The target is ribonuclease H from the bacterial candidate phyla (possibly a single domain of it), an enzyme of the family that cleaves the RNA strand of RNA–DNA hybrids. The binding site covers a largely helical stretch of the target, together with neighbouring loops and the start of a strand. The binder was a nanobody (VHH) of 121 residues, and both chains are numbered sequentially rather than by an antibody scheme. All structures and binding effects were computed, not measured.

Target sequence: MEKPSVTTPKNDNVVVGDTTVSGEVIIYADGGSRGNPGQSASGFVIKDADDRVLFKGGEYVGITTNNQAEYQAVKLALEKALELGAKKVKLRLDSLLVVNQLNGSYKIRNRDLWSIHMFIKDLIGRFESFSVSHVRREFNKEADAMVNKILDEHDG

Starting nanobody: QVQLVESGGGLVQAGGSLRLSCAASGRTSGIIGMGWFRQAPGKEREFVAVVSWDGDDTDYAHSVKGRFTISRDNAKNTVYLQMNSLKPEDTAVYYCAVEIRDPRFGSVLYWGQGTQVTVSS

Folding the sequences together gives this model.
Amino acid sequence: MEKPSVTTPKNDNVVVGDTTVSGEVIIYADGGSRGNPGQSASGFVIKDADDRVLFKGGEYVGITTNNQAEYQAVKLALEKALELGAKKVKLRLDSLLVVNQLNGSYKIRNRDLWSIHMFIKDLIGRFESFSVSHVRREFNKEADAMVNKILDEHDG
Amino acid sequence: QVQLVESGGGLVQAGGSLRLSCAASGRTSGIIGMGWFRQAPGKEREFVAVVSWDGDDTDYAHSVKGRFTISRDNAKNTVYLQMNSLKPEDTAVYYCAVEIRDPRFGSVLYWGQGTQVTVSS
Repeated sequence: MEKPSVTTPKNDNVVVGDTTVSGEVIIYADGGSRGNPGQSASGFVIKDADDRVLFKGGEYVGITTNNQAEYQAVKLALEKALELGAKKVKLRLDSLLVVNQLNGSYKIRNRDLWSIHMFIKDLIGRFESFSVSHVRREFNKEADAMVNKILDEHDG
Repeated sequence: QVQLVESGGGLVQAGGSLRLSCAASGRTSGIIGMGWFRQAPGKEREFVAVVSWDGDDTDYAHSVKGRFTISRDNAKNTVYLQMNSLKPEDTAVYYCAVEIRDPRFGSVLYWGQGTQVTVSS
């Protein structure tokens, strides 16, 4: 499995809070590219049940597609949620396609997505509960902002 | 409950071949696909290969493409991994995985116990 390419660690607004009691987090994730395919990044924000930001993160993904970047954002966010000790995850994405692929409603036809999909399903199974839902783009602005920040920093 | 039983691992010299098998048993209705991952000591588990259960769509990690072939036998709920031209860097515990449709989560991934593959130089 490829390790993510190095991006600057993102701790600039992380609240190192205690998530031990409820263990519930709400995750907003987004991926984007400048061109499709094009320079791509993944971004996510993890919040607790009180809407406090626990972590903002992401990474530059290289030249790839929007869908690959969106899946990578989910993978990175779930990995971080496990590291933070989360037990229950509510994942929110602004891509209805990815939501439906993750909940099993849509078949994944692109073979380049199968490996990351299988990896994400393994991560999902490690939580006590999980749900994924679609949100309108205006409610996913923080994750989108992380994507743009990473792309801007990569371009110089 | 789903159980996965891997077999076929072992010690082989570089350049050699092995064939892994993995049979799924128990509540196996609704299999979407089966695949293989591997984990070397001190490393994260990495994707190796996957095959769809309703067609012949496959995917492979770049490092094994052209050397490994995944195949399936739906009647036996079994997936195979033919590993040719083995290299020392292929040394790992190989885990079988099955993705099964689930009304609550869309699908759920189950793992086997793993089988050791060791490739000597």

In the starting model, CDR2 lay against the target's Lys107, Arg111 and Trp114, and framework aromatics met its Ser115, Met118 and Asp122. CDR3 ran from the target's His117 past Lys121 to Phe130. This design was the first lead.

## Mutant 1: S52A and E99D

The complex bearing S52A and E99D was predicted to be looser than that of the current lead. Ser52 in CDR2 had rested against the target's Trp114, while Glu99 in CDR3 had hydrogen-bonded to its His117 and packed against Met118. The shorter aspartate may have fallen short of His117, but the mutant could not be placed reliably, and neither mutation was tested alone.

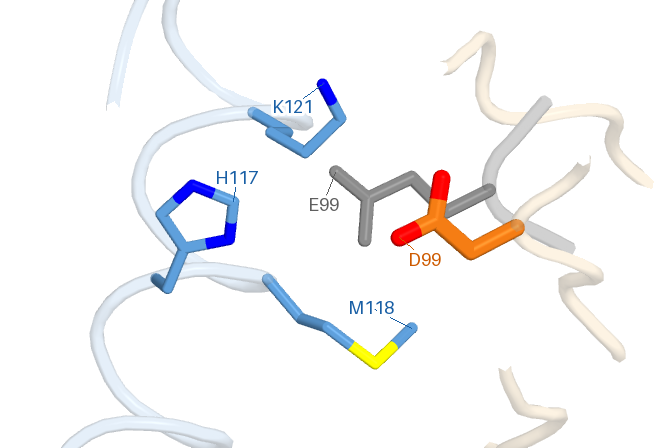
E99D near the target's His117, Met118 and Lys121, with the old side chain in gray, the new one in orange and target residues in blue. Here and below, any dashes link polar atoms that lie close in one sampled model; only those that persist from model to model count as bonds in the text.

## Mutant 2: S107D

With S107D, binding was expected to be poorer. Ser107 in CDR3 had hydrogen-bonded to the target's Lys121 through both backbone and side chain. An aspartate beside a lysine might suggest a salt bridge, yet no dependable pose emerged. The position may be too confined for a larger, charged group.

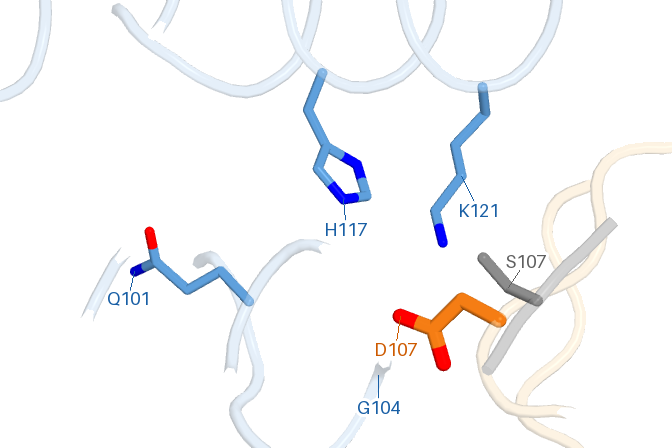
S107D with the target's Gln101, Gly104, His117 and Lys121.

## Mutant 3: V108L

V108L made for a better predicted binder and was carried forward. Val108 in CDR3 had made no consistent contact, whereas the longer leucine just reached the target's Gly125. The binder's Phe105 also gained packing against the target's Ser129. The leucine's own contact was so light that the benefit may have come from how the loop settled.

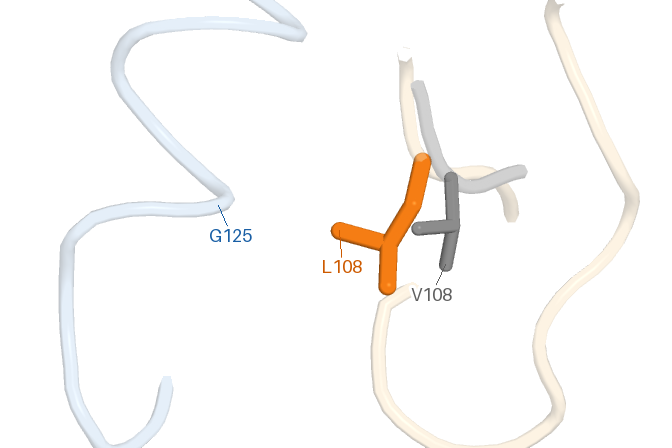
V108L beside the target's Gly125.

## Mutant 4: F105D

Of the current lead and the F105D mutant, the lead was by far the better predicted binder. Phe105 in CDR3 had laid its ring against the target's Ile124, Ser129 and Phe130, and its backbone had hydrogen-bonded to Lys121. With aspartate, the binding pose became uncertain. A small, charged side chain is probably a poor cover for this largely nonpolar patch.

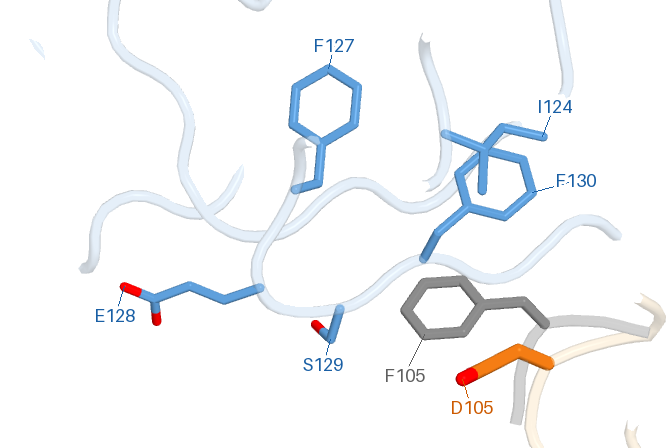
F105D with the target's Ile124, Ser129 and Phe130.

## Mutant 5: F105M and L108I

The complex carrying F105M and L108I was modelled as looser than the current lead's. Met105 kept the backbone hydrogen bond to the target's Lys121 and the packing on Phe130, but lost Ile124 and Ser129. Ile108 gave up the leucine's light contact with the target's Gly125. Both replacements were hydrophobic, which suggests that shape mattered too, although their effects could not be separated.

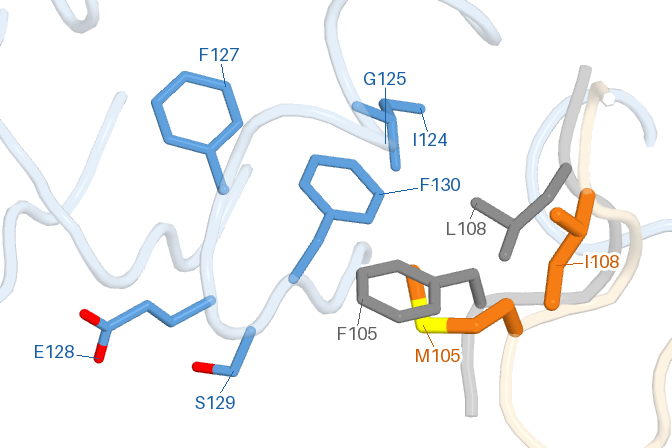
F105M and L108I near the target's Ile124, Gly125, Ser129 and Phe130.

## Mutant 6: L109I

With L109I, predicted binding was comparable, and the current lead was kept. Isoleucine at this CDR3 position packed against the target's Met118, Lys121 and Asp122, just as leucine had. The site apparently accepted either branching pattern in an aliphatic side chain of this size. A new hydrogen bond from the binder's Arg104 to the backbone of the target's Glu128 brought no evident gain.

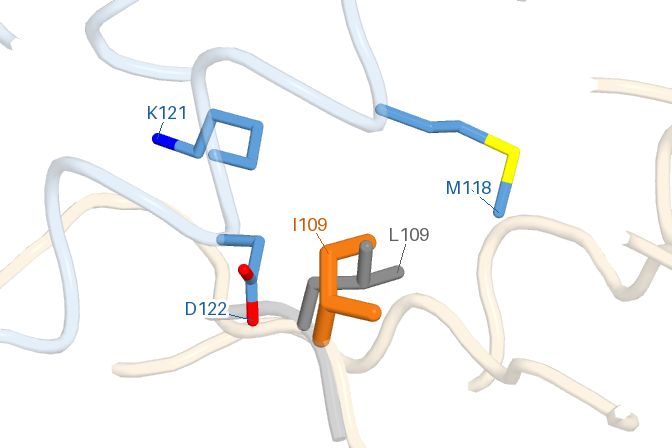
L109I against the target's Met118, Lys121 and Asp122.

## Mutant 7: S107T and L109F

Together, S107T and L109F made for a far worse predicted binder. Ser107 had hydrogen-bonded to the target's Lys121, and Leu109 had packed against that same lysine, Met118 and Asp122. Both mutations added bulk close to the target helix, and no reliable pose was found. Crowding is plausible, but either or both could have caused it.

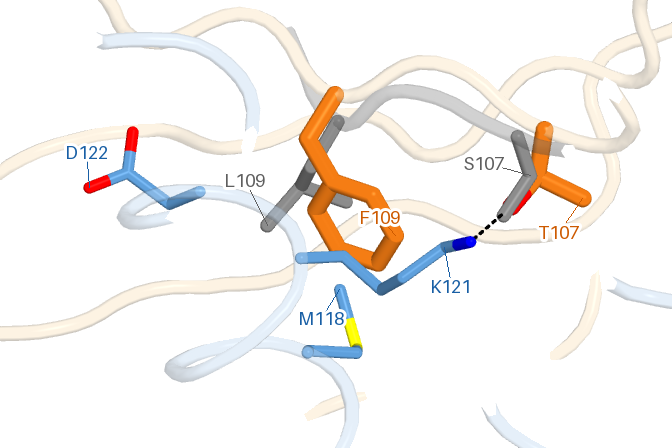
S107T and L109F with the target's Met118, Lys121 and Asp122.

## Mutant 8: F105R

Between the current lead and the F105R mutant, the prediction favored the lead. Arginine still packed against the target's Ile124, Ser129 and Phe130, and it exchanged the backbone hydrogen bond to Lys121 for bonds to the main chain of Gly125 and Phe127. The nanobody shifted, bringing its Phe47 onto the target's Trp114 and its Tyr60 backbone into a hydrogen bond with Arg111. These additions apparently did not make up for replacing a flat, nonpolar ring with a flexible, charged chain.

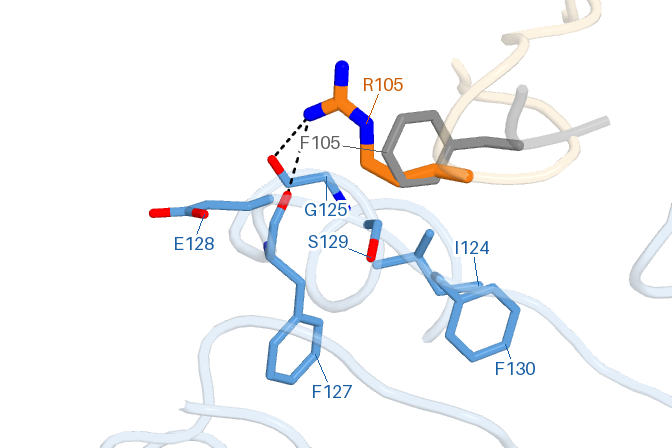
F105R with the target's Ile124, Gly125, Phe127, Ser129 and Phe130.

## Mutant 9: I32L and R104G

The complex bearing I32L and R104G was predicted to be tighter, and this mutant became the current lead. Position 32 in CDR1 made no lasting contact as either isoleucine or leucine. Position 104 in CDR3 only grazed the target's Phe130, both before and after. The contacts did not explain the gain, and it could not be assigned to either mutation.

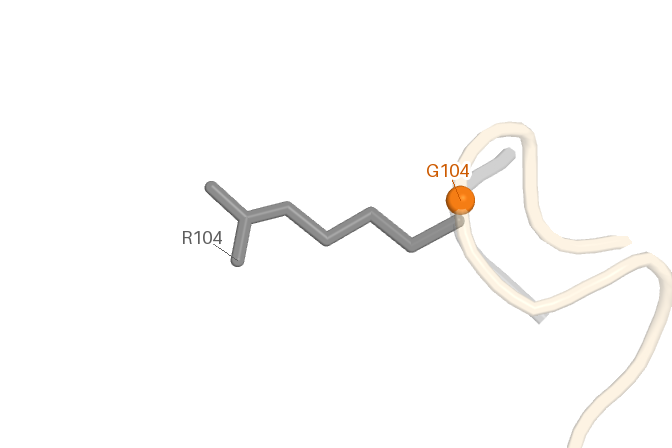
R104G, with no target residue close enough to be drawn.

## Mutant 10: R101Y and L109N

With R101Y and L109N, binding was expected to be much poorer. Arg101 in CDR3 had hydrogen-bonded to the backbone of the target's Gly104, and Leu109 had packed against its Met118, Lys121 and Asp122. The mutant had no trustworthy pose. A polar amide would probably suit the leucine's site badly, though losing the arginine may also have contributed.

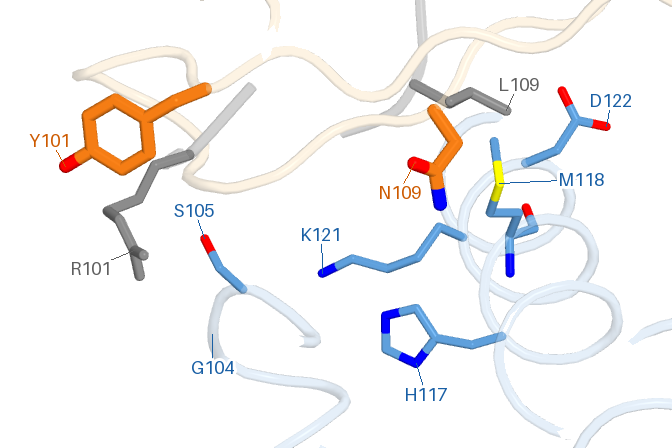
R101Y and L109N near the target's Gly104, Met118, Lys121 and Asp122.

## Mutant 11: G33A

G33A made for a better predicted binder and was added to the lead. Gly33 in CDR1 had made no regular contact, but alanine's methyl group packed against the target's Trp114, probably filling a small gap beside the ring.

Other contacts changed too. The binder's Phe47 gained the target's Met118, and its Arg45 formed a salt bridge with Asp122 while approaching the like-charged Arg126. The binder's Phe37, Asp57 and Asp59 lost their contacts with Phe119, Lys107 and Arg111, respectively.

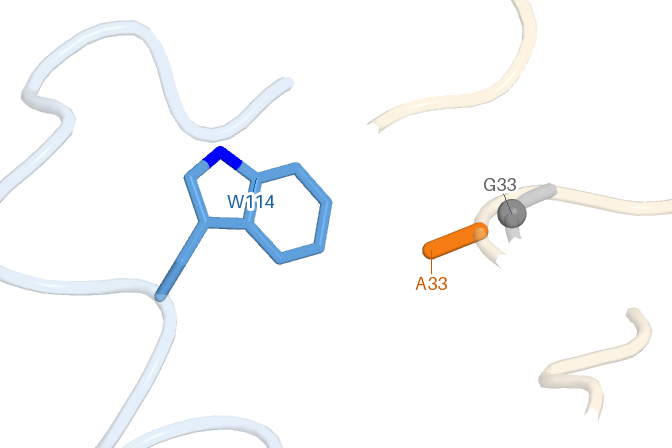
G33A beside the target's Trp114.

## Mutant 12: G55D

Of the current lead and the G55D mutant, the better predicted binder was the lead. Gly55 in CDR2 had not engaged the target, whereas aspartate formed salt bridges with the target's Lys107 and Arg109. However, the binder's Arg45 lost its salt bridge with Asp122, its Asp59 lost a hydrogen bond to Ser115, and its Lys65 came near the like-charged Arg111.

The binder's Asp59 did gain packing on Arg111, and its Trp111 a hydrogen bond to Asp122. The new ion pairs may have been too exposed to water to repay the rearrangement, or the loop may have needed glycine's flexibility.

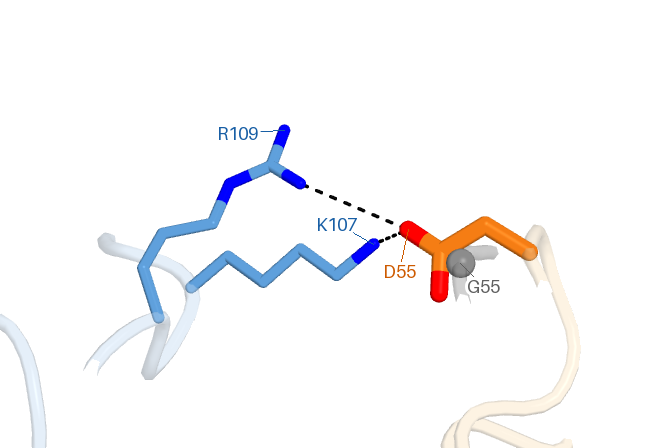
G55D with the target's Lys107 and Arg109.

## Mutant 13: D54Y and D57N

The complex carrying D54Y and D57N was computed to be looser than the current lead's. In CDR2, Asp54 had formed a salt bridge with the target's Lys107, and Asp57 with its Arg111. Tyr54 made no persistent contact, and Asn57 only brushed the target's Ile108.

The pose moved, and the binder's Phe47, Ser52 and Asp59 lost contacts with Met118, Trp114 and Ser115, respectively, although its Phe37 and Trp111 gained others. Removing negative charge opposite this basic patch probably loosened the hold of CDR2.

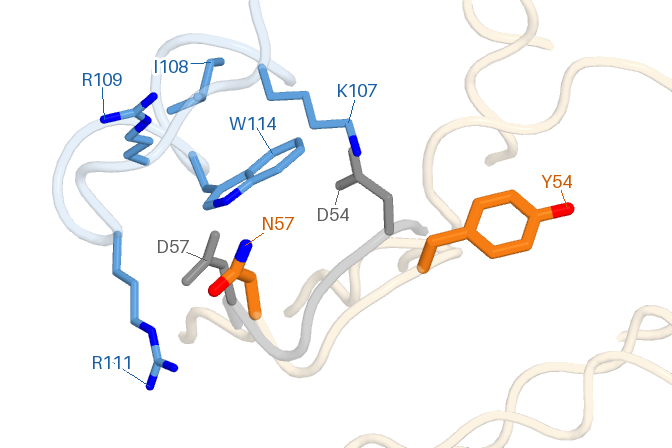
D54Y and D57N near the target's Lys107, Ile108, Arg111 and Trp114.

## Mutant 14: L109D

With L109D, predicted binding was far poorer. The binder's Leu109 had packed against the target's Met118, Lys121 and Asp122, and with aspartate the complex could not be modelled with confidence. The mutation probably removed nonpolar packing while placing a negative charge beside Asp122. As with S107D, having Lys121 nearby was not enough to make an acid welcome.

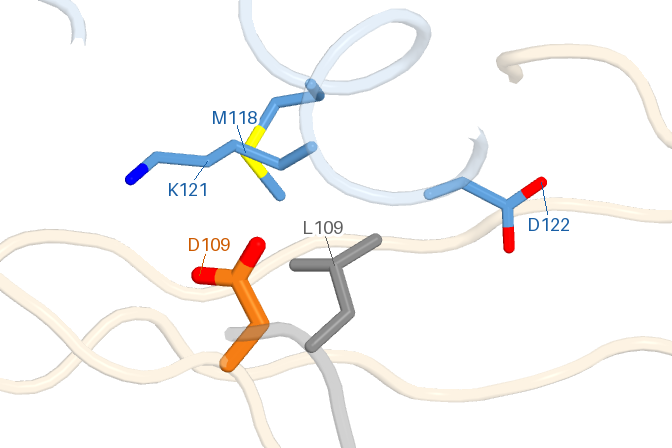
L109D with the target's Met118, Lys121 and Asp122.

## Mutant 15: D54Y and R101V

The pair D54Y and R101V made for a worse predicted binder. Tyr54 merely skimmed the target's Lys107, where aspartate had packed and formed a salt bridge. Val101, whose side chain cannot hydrogen-bond, lost the arginine's link to the backbone of the target's Gly104. Either loss could have contributed.

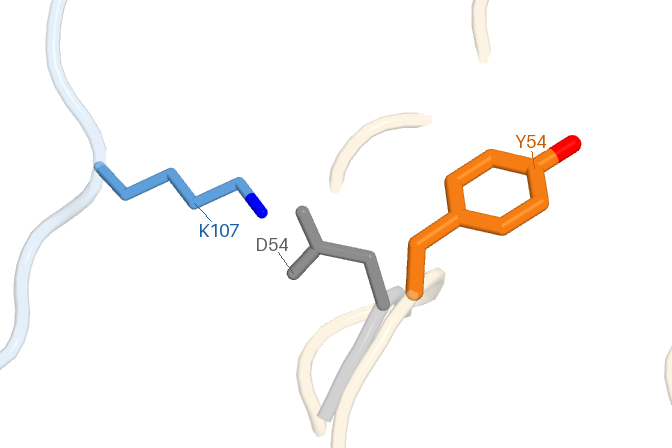
D54Y beside the target's Lys107.

## Mutant 16: D54Y and F105R

Compared with the mutant bearing D54Y and F105R, the current lead was predicted to bind far better. Tyr54 lost touch with the target's Lys107. Arg105 hydrogen-bonded to Lys121 and to the main chain of Ile124, Phe127 and Glu128, but of the phenylalanine's packing partners it kept only Ile124.

The nanobody shifted, parting its Ala33 from the target's Trp114 and its Arg45 from Asp122, while its Asp59 and Trp111 picked up contacts. Disturbing both ends of the interface at once may explain the size of the drop.

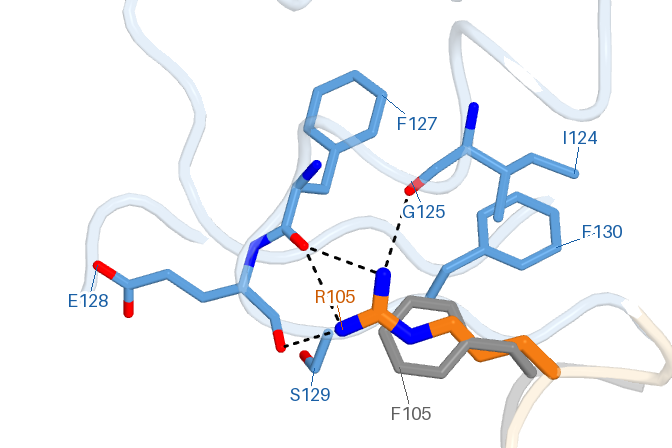
F105R with the target's Ile124, Phe127, Glu128, Ser129 and Phe130.

## Mutant 17: D54Y

The complex bearing D54Y alone was predicted to be looser than the current lead's. Tyrosine kept only a glancing contact with the target's Lys107 in place of the salt bridge. The binder's Phe47 lost the target's Met118 and its Asp59 lost a hydrogen bond to Ser115, though its Trp111 gained one to Asp122. This mutation was thus unfavorable by itself, probably because a neutral ring could not replace the charge pairing.

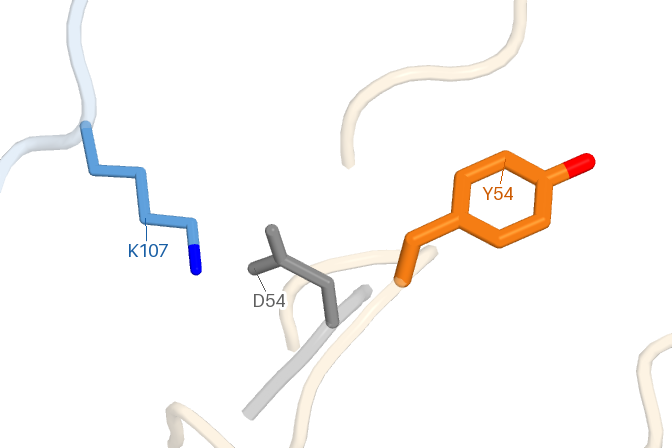
Close-up of D54Y and the target's Lys107.

## The final design and what the target favors

The best design was mutant 11, which combined I32L, G33A, R104G and V108L. It was predicted to bind far better than the starting nanobody, with a confidently modelled interface.

Final nanobody: QVQLVESGGGLVQAGGSLRLSCAASGRTSGILAMGWFRQAPGKEREFVAVVSWDGDDTDYAHSVKGRFTISRDNAKNTVYLQMNSLKPEDTAVYYCAVEIRDPGFGSLLYWGQGTQVTVSS

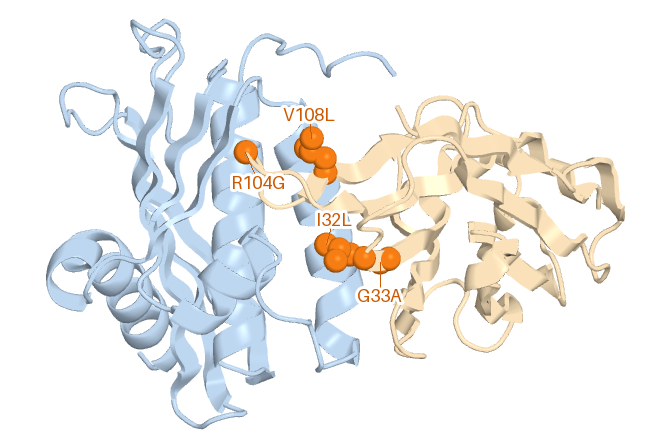
The whole final complex, with the target in pale blue, the binder in pale orange and the side chains that differ from the start as orange spheres.

The predictions favored close, largely nonpolar packing along the target's helix. Its Trp114 was met by the binder's Ala33, Val50 and Ser52, and its Met118 by Phe37, Phe47, Val50 and Leu109. Binder position 109 suited leucine or isoleucine. Aspartate there fared very badly, as did asparagine and phenylalanine in double mutants. For the target's Ile124, Ser129 and Phe130, phenylalanine was the best residue tried at binder position 105, with leucine preferred to valine at nearby 108.

Around this core, the favored design had well-placed polar partners. Its Asp54 and Asp57 paired with the target's Lys107 and Arg111, and its Arg45 with Asp122. Its Glu99, Arg101 and small Ser107 hydrogen-bonded to the target's His117, Gly104 backbone and Lys121, respectively. Of these binder residues, only Asp54 and Ser107 were tested singly.

The predictions argued against removing the acid at binder position 54, putting a charged residue at 105, or placing aspartate at 55, 107 or 109. Extra salt bridges and hydrogen bonds did not by themselves improve predicted binding, whereas small additions of nonpolar bulk at 33 and 108 did.